# Side-chain changes in a nanobody designed against a bacterial pseudouridine synthase

Target, a bacterial pseudouridine synthase: MPHIRFRAVRPQDVAVLSEILTPKLAELTEAPVDYFTYEYIQTEFYKNGQIASGDPFIEVHWFDRGQECQDKVAKEITSRVKELIGDKDIVVYFFDLKKSAYYENGNHFG

Starting nanobody, numbered sequentially along its chain: EVQLVESGGGVVQPGGSLRLSCAASGSTFNVVAMAWYRQAPGKQRELVALITVNGYIYSADSVKGRFTISRVNAKDTVYLQMNSLRPEDTALYYCYMLQLRGGRFVHYWGQGTLVTVSS

All structures and outcomes here are computed predictions, not experimental measurements.

## Glutamate at 58 and asparagine at 96

The starting nanobody was the first template, the design to be changed and compared against. It received glutamate in place of Tyr58 (CDR2), which lay against the target's Ile20 and Arg80, and asparagine in place of Tyr96 (CDR3), which hydrogen-bonded to the target's Glu19. Predicted binding trailed the template's, and the variant was dropped. No reliable pose emerged. Losing both rings may have removed too much contact surface, but neither change could be blamed individually.

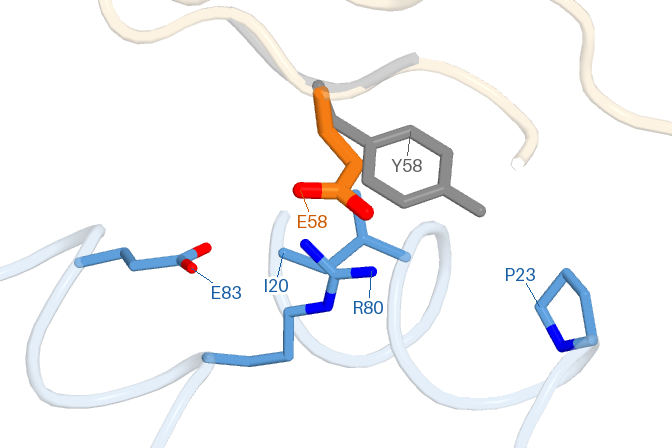
Glutamate in place of Tyr58, laid onto the template's pose near Ile20, Pro23, Arg80 and Glu83, with the old side chain gray, the new one orange and target residues blue. Throughout, dashed lines are the polar contacts of just the one model drawn; the discussion ignores those that don't recur across predictions.

## Phenylalanine at 58

Phenylalanine went in place of Tyr58, the binder's contact with target residues Ile20 and Arg80. This variant was predicted to bind about as well as the template, which stayed. Phe58 kept the same partners, suggesting that the hydroxyl had contributed little.

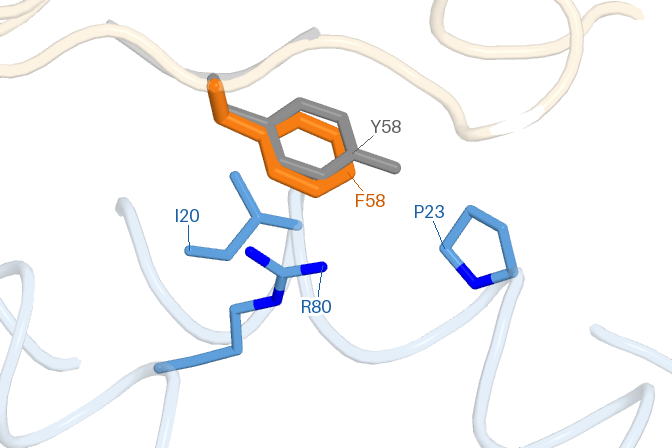
Phenylalanine in place of Tyr58, with the target's Ile20, Pro23 and Arg80.

## Aspartate at 53

Aspartate was put in place of Val53, a CDR2 residue with no consistent target contact. Predicted affinity improved, and the variant became the template. Asp53 made no consistent contact either, so the contacts left the gain unexplained.

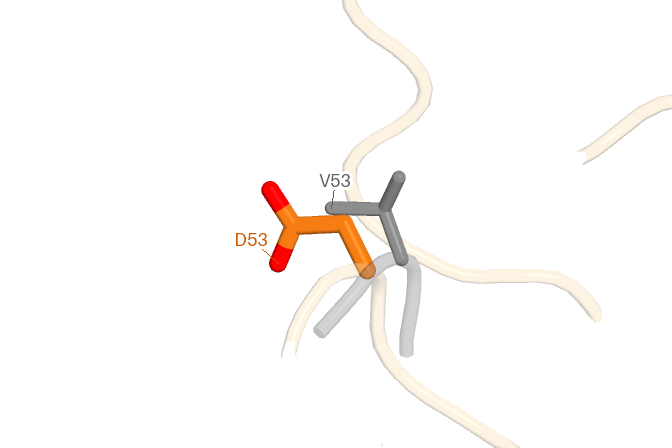
Aspartate in place of Val53, with no target residue near enough to draw.

## Phenylalanine at 96 and valine at 105

CDR3 received phenylalanine in place of Tyr96, which now only grazed the target's Glu19, and valine in place of Phe105, which rested on the target's Pro11, Gln12 and Ala15. The computed outcome was a large improvement, and both changes were carried forward.

Phe96 packed against Glu19, Val105 retained Gln12 and Ala15, and the binder's Leu98 gained contact with the target's Val16. The loop may have settled more snugly against this helical surface, although the credit could not be divided between the changes.

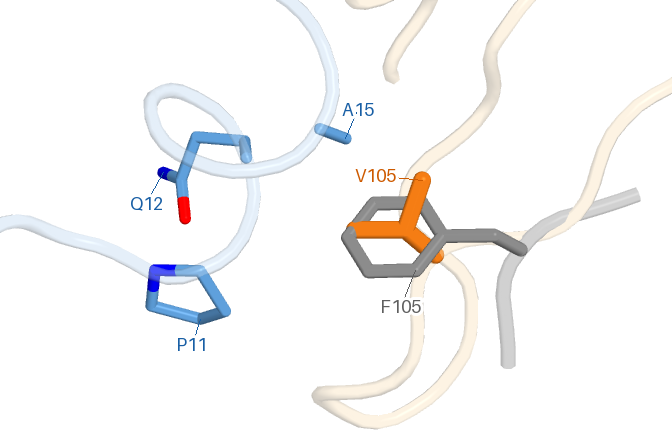
Valine in place of Phe105, with the target's Pro11, Gln12 and Ala15.

## Tyrosine at 98

Tyrosine went in place of Leu98, the CDR3 residue covering the target's Ala15 and Val16. Binding was expected to be weaker than the template's, so leucine stayed.

Tyr98 packed against Ala15 and Glu19, and hydrogen-bonded to Glu19 and the Ala15 backbone. It gave up Val16, which the binder's Leu50 picked up, while Phe96 lost Glu19. The new hydrogen bonds apparently did not repay the disturbed packing.

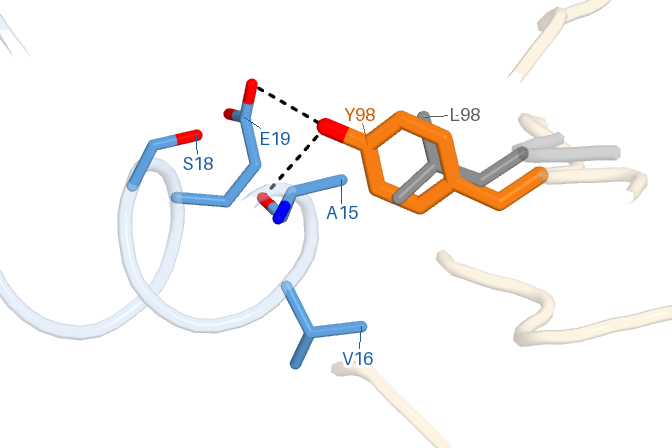
Tyrosine in place of Leu98, with the target's Ala15, Val16, Ser18 and Glu19.

## Threonine at 105

Threonine was put in place of Val105, which sat against the target's Gln12 and Ala15. The variant was set aside, with poorer predicted binding. Thr105 only brushed Ala15, and the binder's Leu47 lost contact with the target's Glu19. Threonine resembles valine in shape but swaps a methyl for a hydroxyl, so this site probably preferred a nonpolar group.

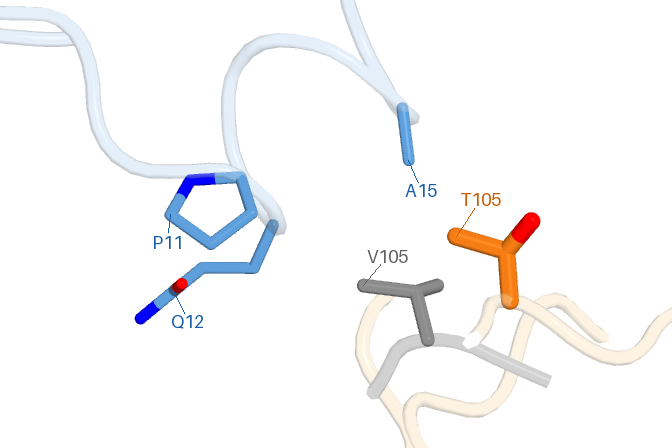
Threonine in place of Val105, with the target's Pro11, Gln12 and Ala15.

## Threonine at 100

CDR3 received threonine in place of Leu100, which scarcely reached the target's Gln12. Modelled binding fell short of the template's, and leucine was retained. Thr100 actually packed more fully against Gln12, so the contacts did not account for the decline.

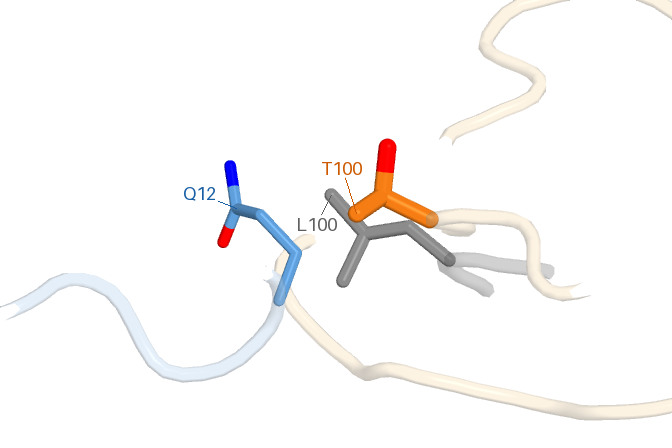
Threonine in place of Leu100, with the target's Gln12.

## Lysine at 98

Lysine went in place of Leu98, which packed against the target's Ala15 and Val16. Next to the template, this variant was predicted to bind far worse, and it was discarded. Its pose was uncertain. Although the target's Glu19 offered an opposite charge nearby, a flexible, charged side chain was probably a poor cover for these nonpolar residues.

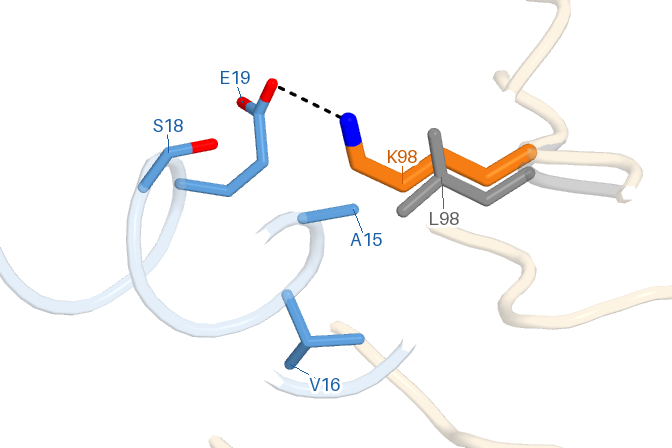
Lysine in place of Leu98, with the target's Ala15, Val16, Ser18 and Glu19.

## Proline at 98

Proline was put in place of Leu98, again at the contact with the target's Ala15 and Val16. Predicted affinity was severely compromised, and the template stood. No dependable pose was found. Proline lacks leucine's reach and restricts the backbone, so it may have both shortened the contact and distorted CDR3.

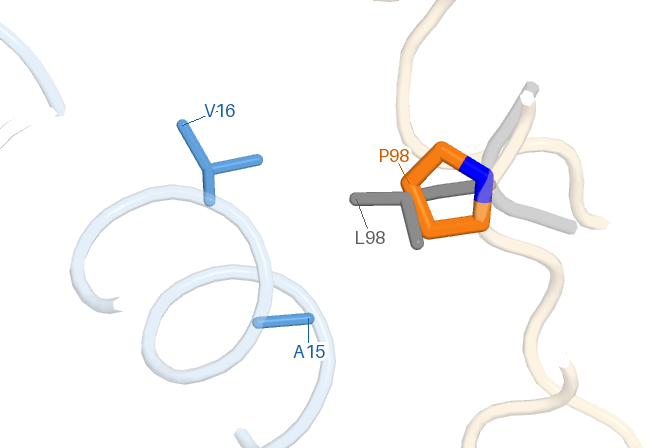
Proline in place of Leu98, with the target's Ala15 and Val16.

## Serine at 100

Serine went in place of Leu100, at the fringe of the target's Gln12. The computed outcome was essentially no change, and the template was kept. Ser100 likewise only grazed Gln12. Leucine's bulk thus seemed dispensable, and polarity alone could not explain the earlier threonine result.

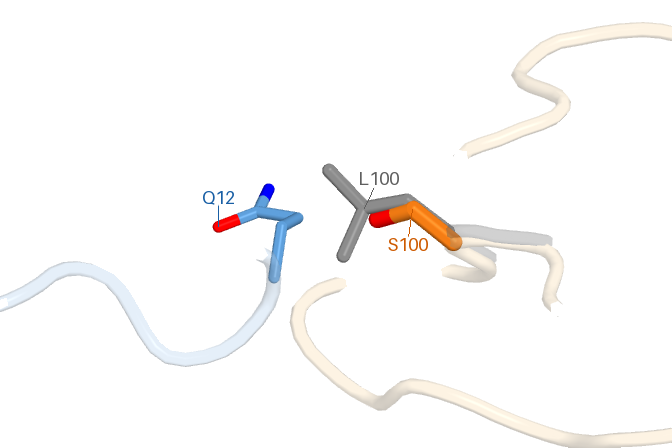
Serine in place of Leu100, with the target's Gln12.

## Tryptophan at 58

The binder received tryptophan in place of Tyr58, which lay against the target's Ile20 and Arg80. Binding was expected to be stronger than the template's, and this variant took over.

Trp58 kept Ile20 and exchanged Arg80 for Pro23. Elsewhere, the binder's Leu50 gained the target's Val16, and its Lys64 no longer sat near the similarly charged Arg80. The broader ring probably suited the nonpolar Ile20 and Pro23 surface, and reduced repulsion may have helped.

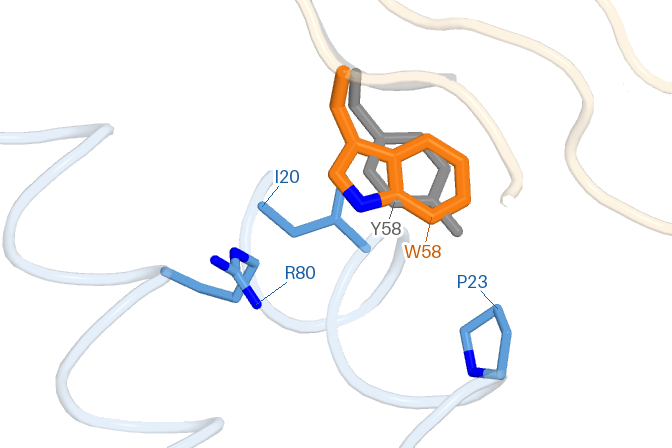
Tryptophan in place of Tyr58, with the target's Ile20, Pro23 and Arg80.

## Valine at 58

Valine went in place of Trp58, which spanned the target's Ile20 and Pro23. The variant was dropped, as predicted binding was far poorer.

The pose shifted, putting Val58 against Ile20, Glu83 and Leu84. The binder's Asp53 and Lys64 formed salt bridges with the target's Arg10 and Glu83, respectively, and its Tyr56 reached Ile85. However, the binder's Tyr37 lost its hydrogen bond to Glu19, Leu47 left Glu19, and Thr52 left Val16. A small nonpolar side chain apparently could not hold the arrangement that a ring had supported.

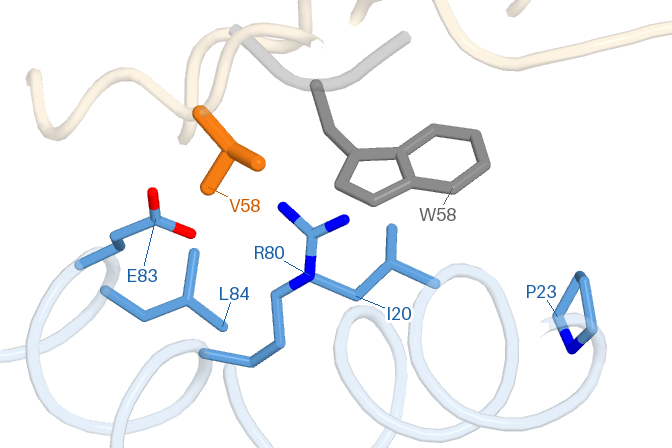
Valine in place of Trp58, with the target's Ile20, Pro23, Arg80, Glu83 and Leu84.

## Asparagine at 58 and glutamate at 98

This variant had asparagine in place of Trp58, which covered the target's Ile20 and Pro23, and glutamate in place of Leu98, which covered its Ala15 and Val16. Predicted binding lagged far behind the template's, and neither change was kept. No trustworthy pose resulted. Both nonpolar contacts had been given polar side chains, and Glu98 might have repelled the target's Glu19, but the effects were inseparable.

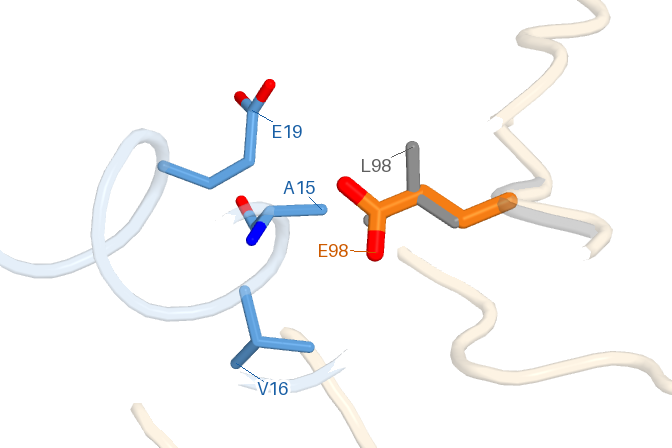
Glutamate in place of Leu98, laid onto the template's pose near the target's Ala15, Val16 and Glu19.

## Serine at 33

CDR1 received serine in place of Ala33, which lightly touched the target's Val16. The variant was predicted to bind better and became the template.

Ser33 only grazed Val16 and Glu19. The binder's Leu50 gained Glu19 and Val105 gained Pro11, while Thr52 lost Val16. Any benefit was probably indirect, through a small adjustment in neighboring packing.

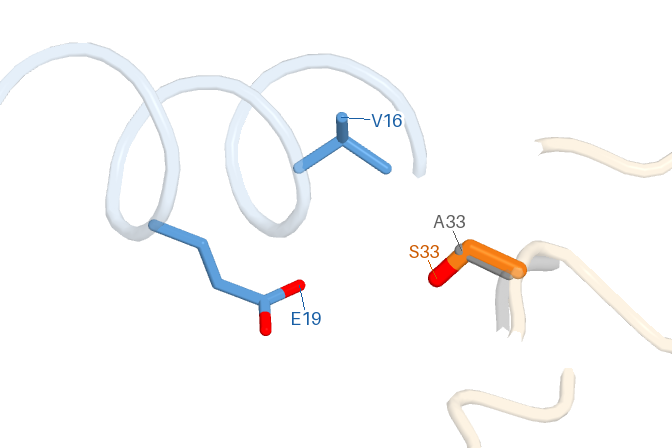
Serine in place of Ala33, with the target's Val16 and Glu19.

## Tryptophan at 100

Tryptophan went in place of Leu100, which had only marginal contact with the target's Gln12. Predicted affinity was about unaltered, so leucine remained. Trp100 packed against Pro11 and Gln12, but as with threonine, extra contact from this position brought no advantage.

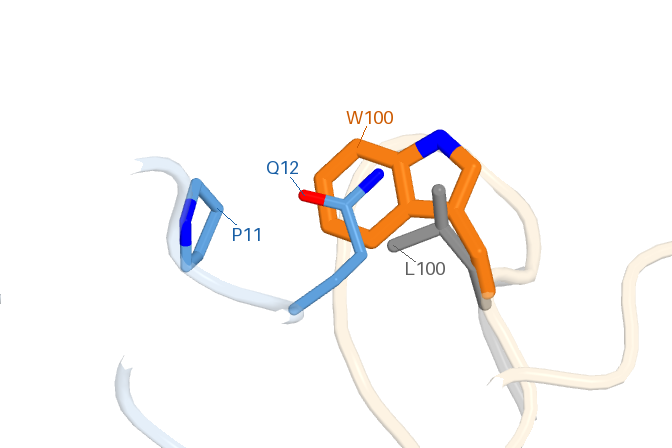
Tryptophan in place of Leu100, with the target's Pro11 and Gln12.

## Serine at 52 and tyrosine at 96

The binder received serine in place of Thr52 (CDR2), which brushed the target's Val16 and Leu84, and tyrosine in place of Phe96, which lay against its Glu19. The computed outcome was a decline, and the template stayed.

Ser52 grazed only Leu84, while Tyr96 still packed against Glu19. The binder's Asn54 gained a hydrogen bond to the Leu84 backbone, but Val105 lost Pro11. Looser packing may have been responsible, though neither change was tested alone.

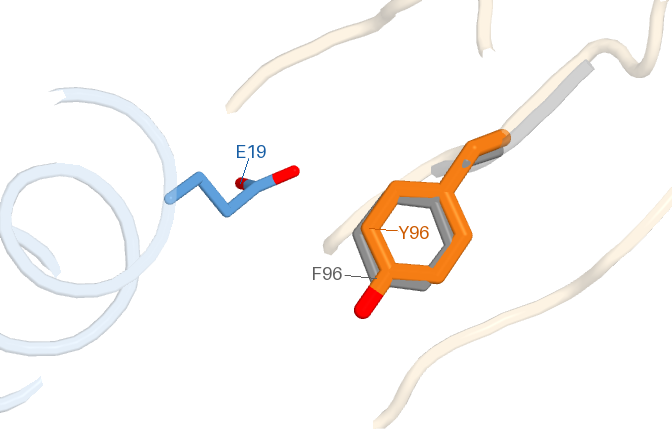
Tyrosine in place of Phe96, with the target's Glu19.

## What the predictions favored

The best design overall was the Ser33 variant, which also carried Asp53, Trp58, Phe96 and Val105. Its interface was modelled with confidence, and its predicted binding far exceeded the starting nanobody's.

Final sequence: EVQLVESGGGVVQPGGSLRLSCAASGSTFNVVSMAWYRQAPGKQRELVALITDNGYIWSADSVKGRFTISRVNAKDTVYLQMNSLRPEDTALYYCFMLQLRGGRVVHYWGQGTLVTVSS

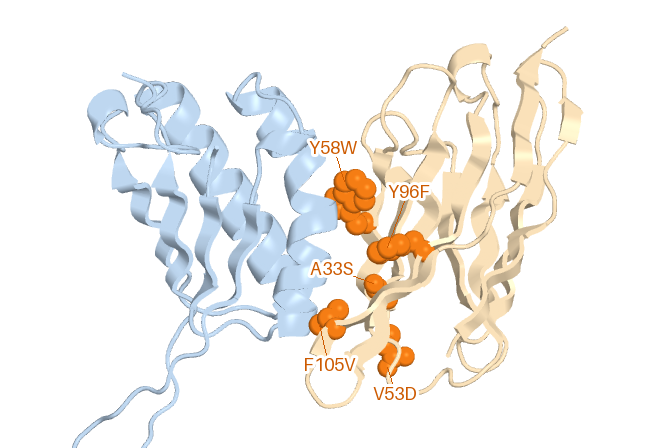
The final complex, with the target pale blue, the binder pale orange and side chains that differ from the start as orange spheres.

The predictions favored largely nonpolar coverage of the target's helical surface. The clearest preferences were for a broad aromatic ring at binder position 58, over Ile20 and Pro23; leucine at 98, over Ala15 and Val16; and valine rather than threonine at 105, against Pro11, Gln12 and Ala15.

The target's Glu19 was met by a hydrogen bond from Tyr37 and packing from Leu47, Leu50 and Phe96, the last favored only together with Val105. The binder's Tyr56 covered Ile20, Glu83 and Leu84 and hydrogen-bonded to Glu83. Its Val32 touched Gln12, and its Asp61 formed a salt bridge with Lys24 while lying near the similarly charged Glu27. Ser33 and Asp53 were favored without substantial contacts of their own, and position 100 tolerated serine or tryptophan without gain.

The predictions argued against shrinking position 58 to valine, putting tyrosine, lysine or proline at 98, and using threonine at 100 or 105. New hydrogen bonds or salt bridges did not rescue variants that gave up established packing.